# A nanobody against the strands and loops of a Devosiaceae regulator

The site on this transcriptional regulator from Devosiaceae poses a mixed chemical problem. Acidic, basic and neutral polar side chains lie among a few hydrophobic ones, so a binder must cover nonpolar surface while compensating polar groups for the water they lose. All structures and binding effects described here come from computation rather than experiment.

Target sequence: MTPDFTPPELDQLLHQPTRTRIVAYLAARQEASFSELKRVLQLSDGNLKSHLQKLENAAYLQSHQLGGDGRPQSIYRLSKKGHAALVDYVKQLQVLMPTADLASEQHLSRPLAPKPTN

Starting nanobody: QVQLQESGGGLVQAGGSLRLSCAASGQTSSIDSMGWFRQAPGKEREFVALIILGIGRTYYADSVQGRFTISRDNAETTVYLQMNSLKPEDTAVYYCAADLPEDWGSGSEFSYWGQGTQVTVSS

In silico complex, binder last:
């Protein structure tokens, strides 16, 4: 038992299922259009636009508007800040995992030969 | 510094095809994507097609989807626009454009533009 453990605050922007899925998809695909995100996530235009605006306002996403009204022709990618935020968010979730279970699995998988002497 | 040179424009009858080329020269290793825009007389310039050079993913305006194909020759940093089933509404000056990674997130226009090539589709 760690007497000083305080559960980490989770990134409230990323701790929302749709925004997590948007960010994870972009991390894997490198970029995607509005139409692709809408299709993959099966969202309405308004719902997707709202989530993308929140992520852009936090500078987690970058977009490139190619013309027209912007939305059907916009493409998005994760910014450096957004990528770092995703990595930190995953680390924060990992802190919530029971360390005893992880230590037990590591112990069972770590019977090592004696280290060679140089 | 990048220079873009379009070629392949001309006069074609409706239903016909043309292939545009855009050759990039200079410090081309920094180019993130290349694309095509067009401008008809008295109208605003509009997006036609884009290719992301590293991964080859393509994007098209709704008005040309299924008729136009953007492609590339990686060895020479040249992009092509194959235009099939041409309509009189496709008549415009077609511009090649290239952007850099820093153009993303600004809402800005592309950093580099060619001088344009005229495409005229007769009815």
């Amino acid at each position: 038992m760690t007497p000083d453990f305080t559960p980490p605050e989770l990134d409230q922007l990323l701790h929302q299922p749709t925004r997590t899925r948007i960010v994870a998809y972009l991390a894997a695909r490198q970029e995607a259009s509005f139409s692709e995100l809408k299709r993959v996530l099966q969202l309405s235009d308004g719902n997707l636009k709202s989530h993308l605006q929140k992520l852009e306002n936090a500078a987690y996403l970058q977009s490139h508007q190619l013309g027209g009204d912007g939305r059907p022709q916009s493409i998005y990618r994760l910014s450096k800040k957004g990528h770092a935020a995703l990595v930190d968010y995953v680390k924060q979730l990992q802190v919530l995992m029971p360390t005893a279970d992880l230590a037990s699995e590591q112990h069972l998988s770590r019977p090592l030969a004696p280290k060679p002497t140089n | 510094q990048v220079q873009l040179q379009e070629s392949g424009g001309g006069l074609v009858q409706a239903g016909g095809s043309l292939r545009l080329s855009c050759a990039a020269s200079g410090q081309t290793s920094s180019i993130d994507s290349m694309g095509w825009f067009r401008q008809a007389p008295g109208k605003e310039r509009e997006f036609v097609a884009l290719i992301i050079l590293g991964i080859g993913r393509t994007y098209y305006a709704d008005s040309v989807q299924g008729r136009f194909t953007i492609s590339r020759d990686n060895a020479e940093t040249t992009v092509y626009l194959q235009m099939n089933s041409l309509k009189p509404e496709d008549t415009a000056v077609y511009y090649c454009a290239a952007d850099l990674p820093e153009d993303w997130g600004s809402g800005s226009e592309f950093s580099y533009w060619g001088q344009g090539t005229q495409v005229t589709v007769s009815s």

Residues are numbered sequentially along each chain, not by an antibody scheme. Each candidate is made from the running best, initially the starting nanobody, and compared with it.

## CDR2 and the target's loops

The first candidate combines Arg57Gly and Tyr59Gln, and is predicted to weaken binding. Arg57 normally forms a salt bridge with the target's Glu31 and hydrogen bonds to nearby backbone, while Tyr59 hydrogen bonds to Glu31 and rests against Ser33 and Ile75. The variant cannot be placed reliably, and either loss could be responsible.

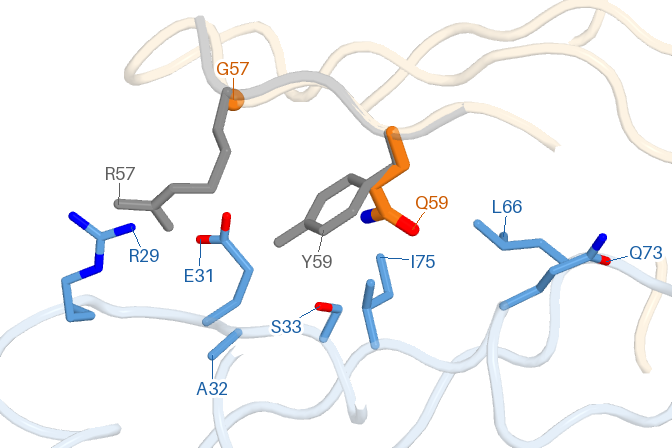
Arg57Gly and Tyr59Gln overlaid on the starting pose near target Arg29, Glu31 and Ile75, with old side chains gray, new ones orange and target residues blue. Here and below, any dashes link polar atoms that lie close in one sampled model; some don't hold up in repeat predictions, and the text doesn't count them.

With Leu50Tyr and Trp104Tyr, predicted affinity is lower. Leu50 lies against the target's Leu66, and Trp104, in CDR3, spreads across the strand residues Gln62 to His64 and Ile75 to Arg77. Tyrosine may crowd the first site or underfill the second, but no dependable pose emerges.

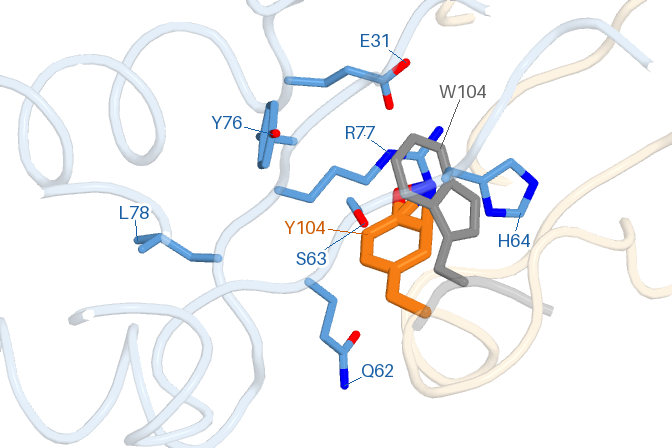
Trp104Tyr beside target Gln62, His64, Tyr76 and Arg77.

Leu50Asn alone is also predicted to weaken binding. Its pose is uncertain, but a polar amide is plausibly a poor substitute for leucine against the target's hydrophobic Leu66.

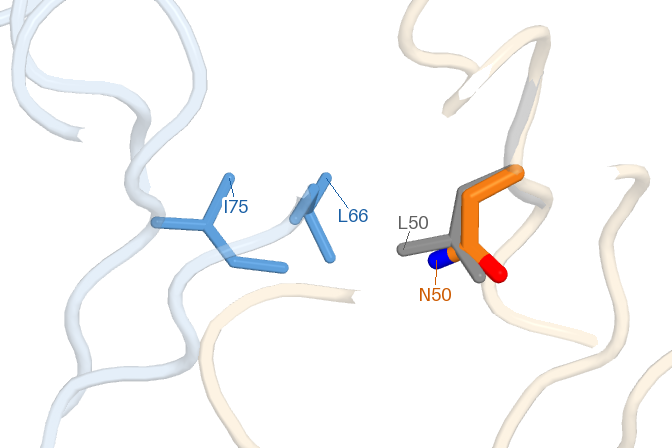
Leu50Asn overlaid on the starting pose near target Leu66 and Ile75.

## CDR3, Leu50 and the surface around His64

Pairing Asp99Asn with Pro101Glu lowers predicted affinity. In the starting design, Asp99 hydrogen bonds to the target's His64, and the backbone of Pro101 to its Arg77. The mutations remove one charge, add another and may loosen CDR3, but without a credible pose the cause stays open.

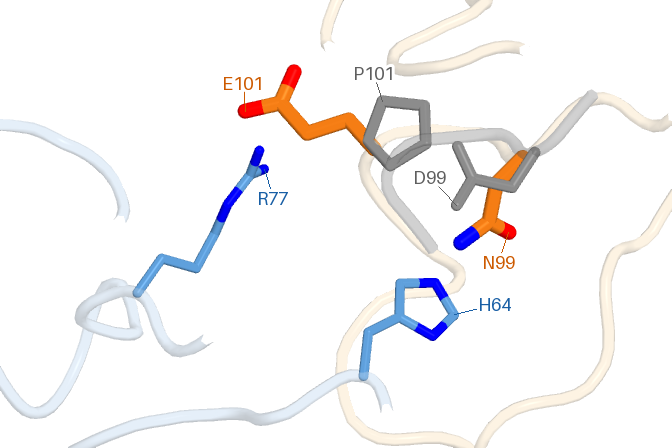
Asp99Asn and Pro101Glu with target His64 and Arg77.

Leu50Ala is predicted to weaken binding, and again leaves the pose unresolved. Alanine is nonpolar but probably too short to reach the target's Leu66. Together with the asparagine result, this suggests that both size and hydrophobicity matter here.

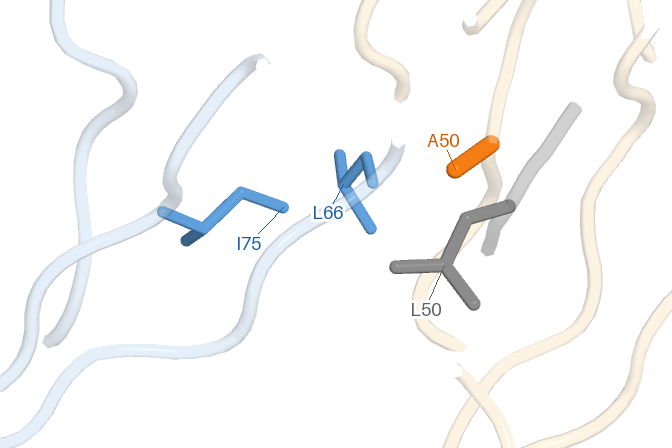
Leu50Ala near target Leu66 and Ile75.

Asp99Leu with Ser106Pro leaves predicted affinity about the same. Leu99 gives up the hydrogen bond to the target's His64 but still packs against it, and Pro106 grazes Ser63, where serine had no lasting contact. That hydrogen bond appears dispensable, although the pair is not retained.

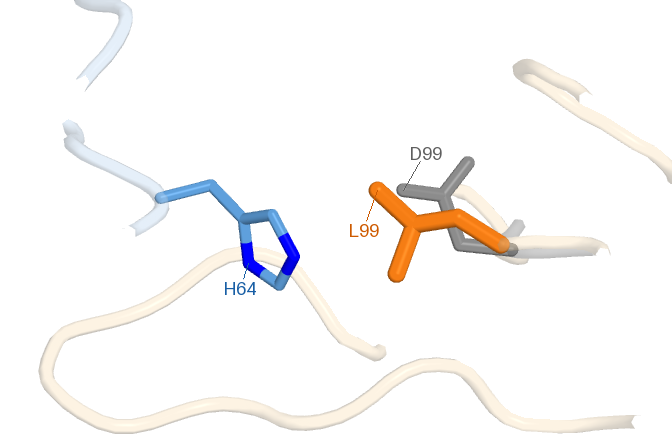
Asp99Leu beside target His64.

Predicted affinity falls with Trp104Glu. A carboxylate might in principle pair with the target's Arg77, but no convincing pose is found. The likely cost is the broad indole ring that covered both strands.

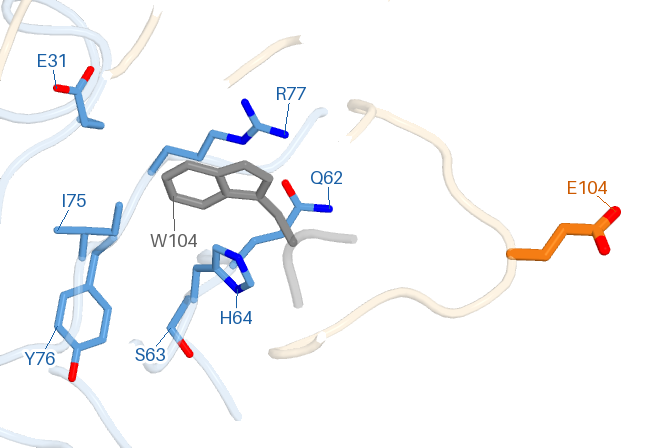
Trp104Glu overlaid on the starting pose near target Gln62 to His64 and Ile75 to Arg77.

Phe110Tyr, in CDR3, is predicted to weaken binding. Phenylalanine sits against the target's His64 and Leu66, where an added hydroxyl may lack room or a partner. The variant's placement is too uncertain to confirm this.

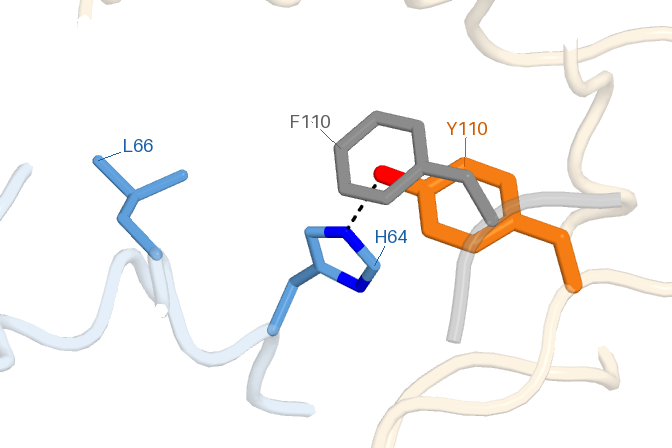
Phe110Tyr with target His64 and Leu66.

## Contacts with Glu31 and His64

Ile52Ser with Pro101Glu is predicted to strengthen binding, and this candidate becomes the running best. In CDR2, Ile52 only brushes the target's Glu31, whereas serine donates a hydrogen bond to it. Glu101 keeps no stable contact, so the backbone bond to Arg77 disappears. The binder's Ile55 now packs against Glu31, and its Arg57 trades the Glu31 salt bridge for packing against Arg29. The serine bond is an attractive explanation, but neither mutation is tested alone.

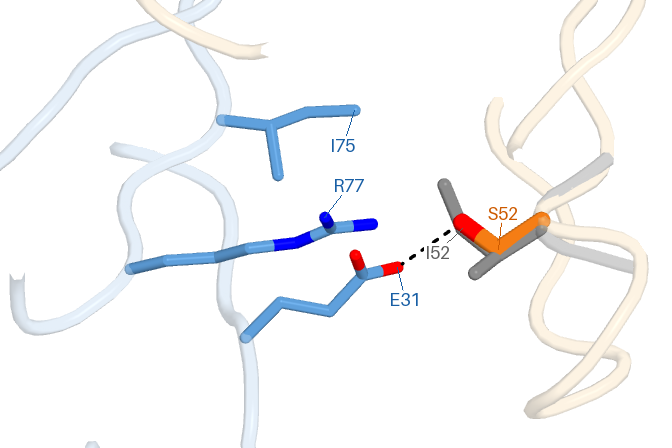
Ile52Ser near target Glu31, Ile75 and Arg77.

On this background, Asp99Leu alone raises predicted affinity and is carried forward. Leucine again packs against the target's His64 without hydrogen bonding, and His64 exchanges a hydrogen bond with the binder's Trp104 for one with the Gly105 backbone. Covering the histidine with a nonpolar group may cost less than burying a carboxylate. The earlier neutral result could reflect either Ser106Pro or the different background.

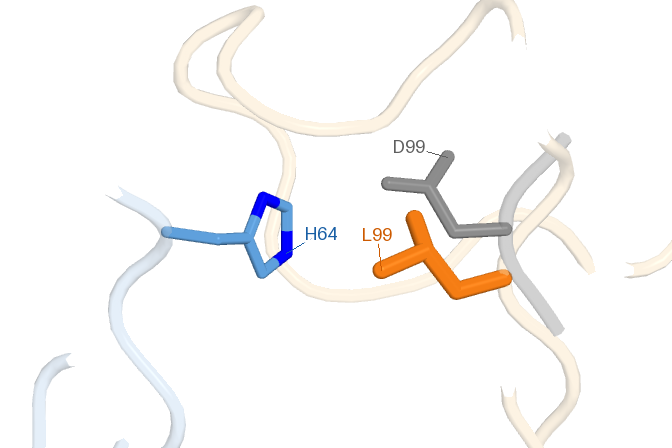
Asp99Leu against target His64.

Tyr59Arg with Gly105Leu is predicted to weaken binding greatly. Arg59 forms salt bridges with the target's Glu31 and Glu36 and still touches Ile75, but loses tyrosine's packing on Glu31 and Ser33. Leu105 meets Gln62 instead of bonding to His64 through its backbone, and the binder's Ser52 loses its bond to Glu31. The new charge pairs apparently cannot offset these losses.

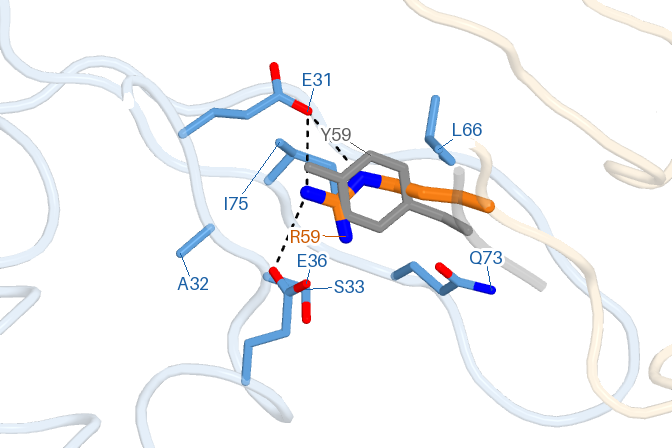
Tyr59Arg among target Glu31, Ser33, Glu36 and Ile75.

Predicted affinity is essentially unchanged by Leu99Phe with Asp103Ser, which are not kept. Phenylalanine packs against the target's His64 as leucine does, and serine loses aspartate's glancing contact with it. The target's Arg77 switches its salt bridge from the binder's Asp32 to Glu101, Asp32 lies near the like-charged Glu31, and the Gly105 bond to His64 is lost. Gains and losses may cancel.

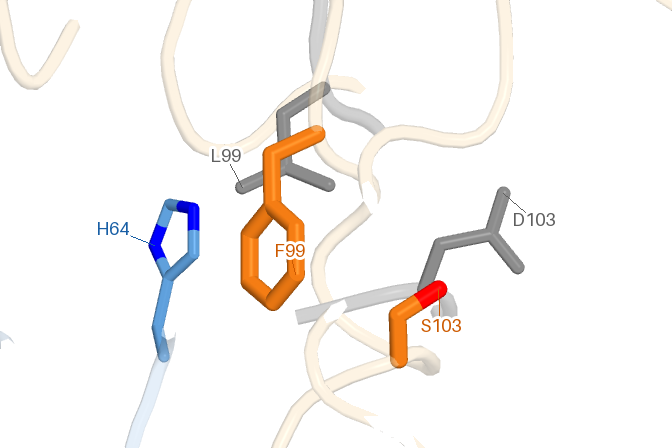
Leu99Phe and Asp103Ser beside target His64.

Leu99Tyr with Asp103Pro gives a much lower predicted affinity. Both original residues touch the target's His64, Asp103 only lightly, and the variant has no trustworthy pose. The tyrosine hydroxyl may fit poorly, or proline may distort the loop just before Trp104.

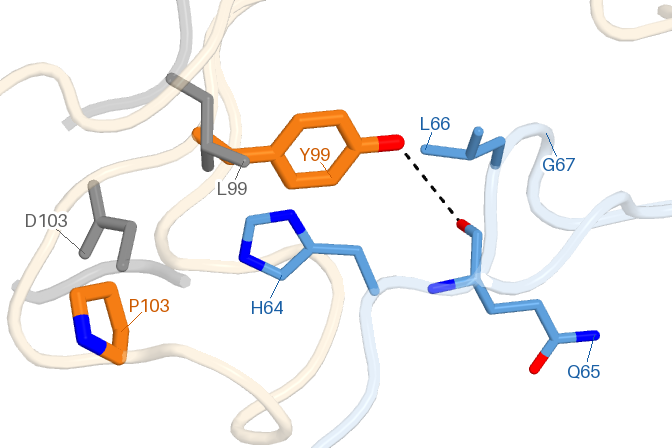
Leu99Tyr and Asp103Pro near target His64 to Gly67.

## The binder's rim around Glu31

Ser52Asn is predicted to strengthen binding and joins the running best. Asparagine preserves the hydrogen bond to the target's Glu31 and adds packing against it, so the larger donor seems to fit better. A like-charge approach between the binder's Glu44 and the target's Asp69 also disappears, which may contribute.

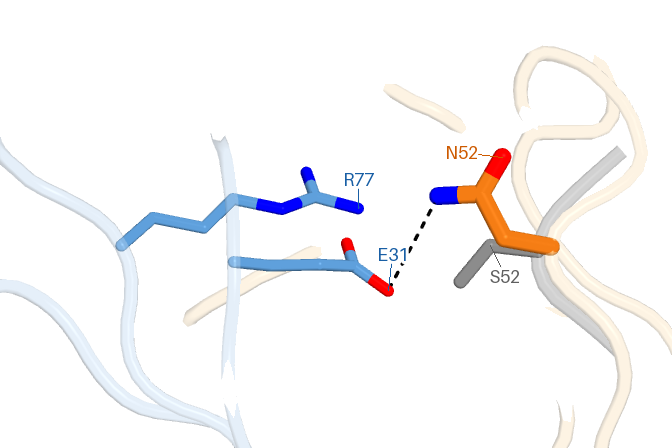
Ser52Asn with target Glu31 and Arg77.

Mutating the binder's CDR1 with Ser33Arg lowers predicted affinity. Serine has no persistent contact, while arginine forms a salt bridge with the target's Glu31 but also approaches its positive Arg77. The binder's Glu101 gains a salt bridge with Arg77, yet Asn52 stops packing against Glu31. Repulsion and disturbed packing probably outweigh the new pairs.

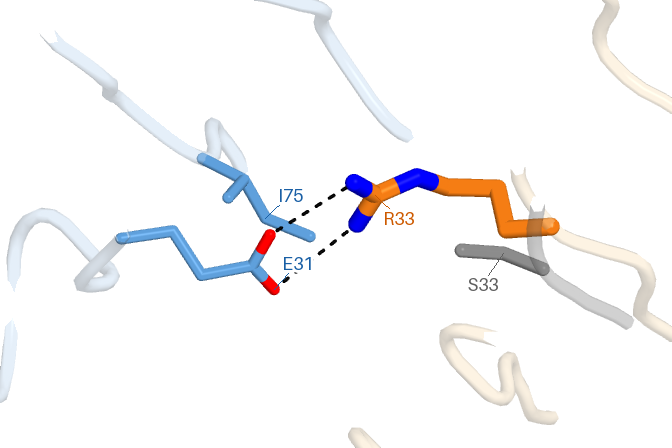
Ser33Arg near target Glu31 and Ile75.

Ile55Asn makes no appreciable difference to predicted affinity. This CDR2 position exchanges packing against the target's Gln30 and Glu31 for a hydrogen bond to Gln30, seemingly an even trade, and isoleucine stays.

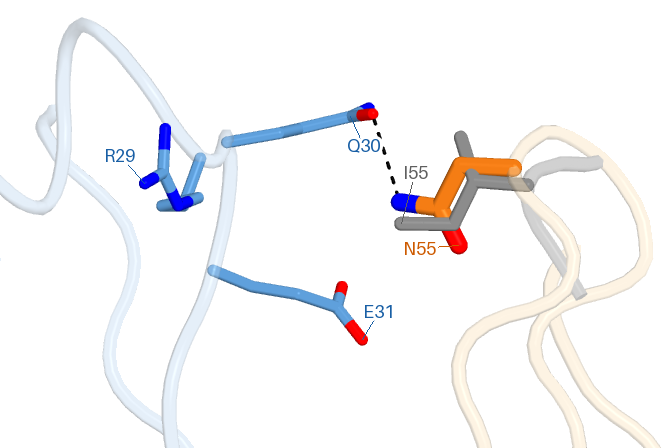
Ile55Asn beside target Arg29, Gln30 and Glu31.

## What the target asks of a binder

The best design overall carries Ile52Asn, Asp99Leu and Pro101Glu. Its predicted affinity is far higher than that of the starting nanobody, although the modelled interface is only moderately certain.

Final nanobody: QVQLQESGGGLVQAGGSLRLSCAASGQTSSIDSMGWFRQAPGKEREFVALINLGIGRTYYADSVQGRFTISRDNAETTVYLQMNSLKPEDTAVYYCAALLEEDWGSGSEFSYWGQGTQVTVSS

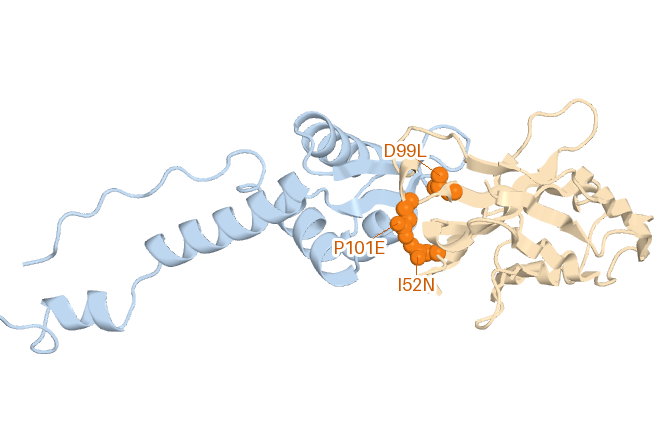
The final complex, with the target pale blue, the binder pale orange and side chains that differ from the start shown as orange spheres.

The predictions favor a nonpolar core over the target's strands and neighbouring loop: tryptophan at binder position 104, leucine at 99 against His64, and Leu50 and Phe110 against Leu66. Phenylalanine appears tolerated at 99, with no evident gain.

Around the target's Glu31 they favor neutral hydrogen bond donors that also pack, namely Asn52 and Tyr59, while position 55 accepts isoleucine or asparagine. The final model also retains the Gly105 backbone bond to His64, and pairs the binder's Asp32 with Arg77 and its Arg57 with Glu36. The separate value of these contacts is untested, as is that of Tyr59 and Glu101.

The changes to avoid are shrinking Leu50 or making it polar, replacing Trp104 with an acid, and adding a hydroxyl to Phe110. Extra arginines near Glu31 also warrant caution, since both candidates that introduce one gain salt bridges yet are predicted to bind more weakly.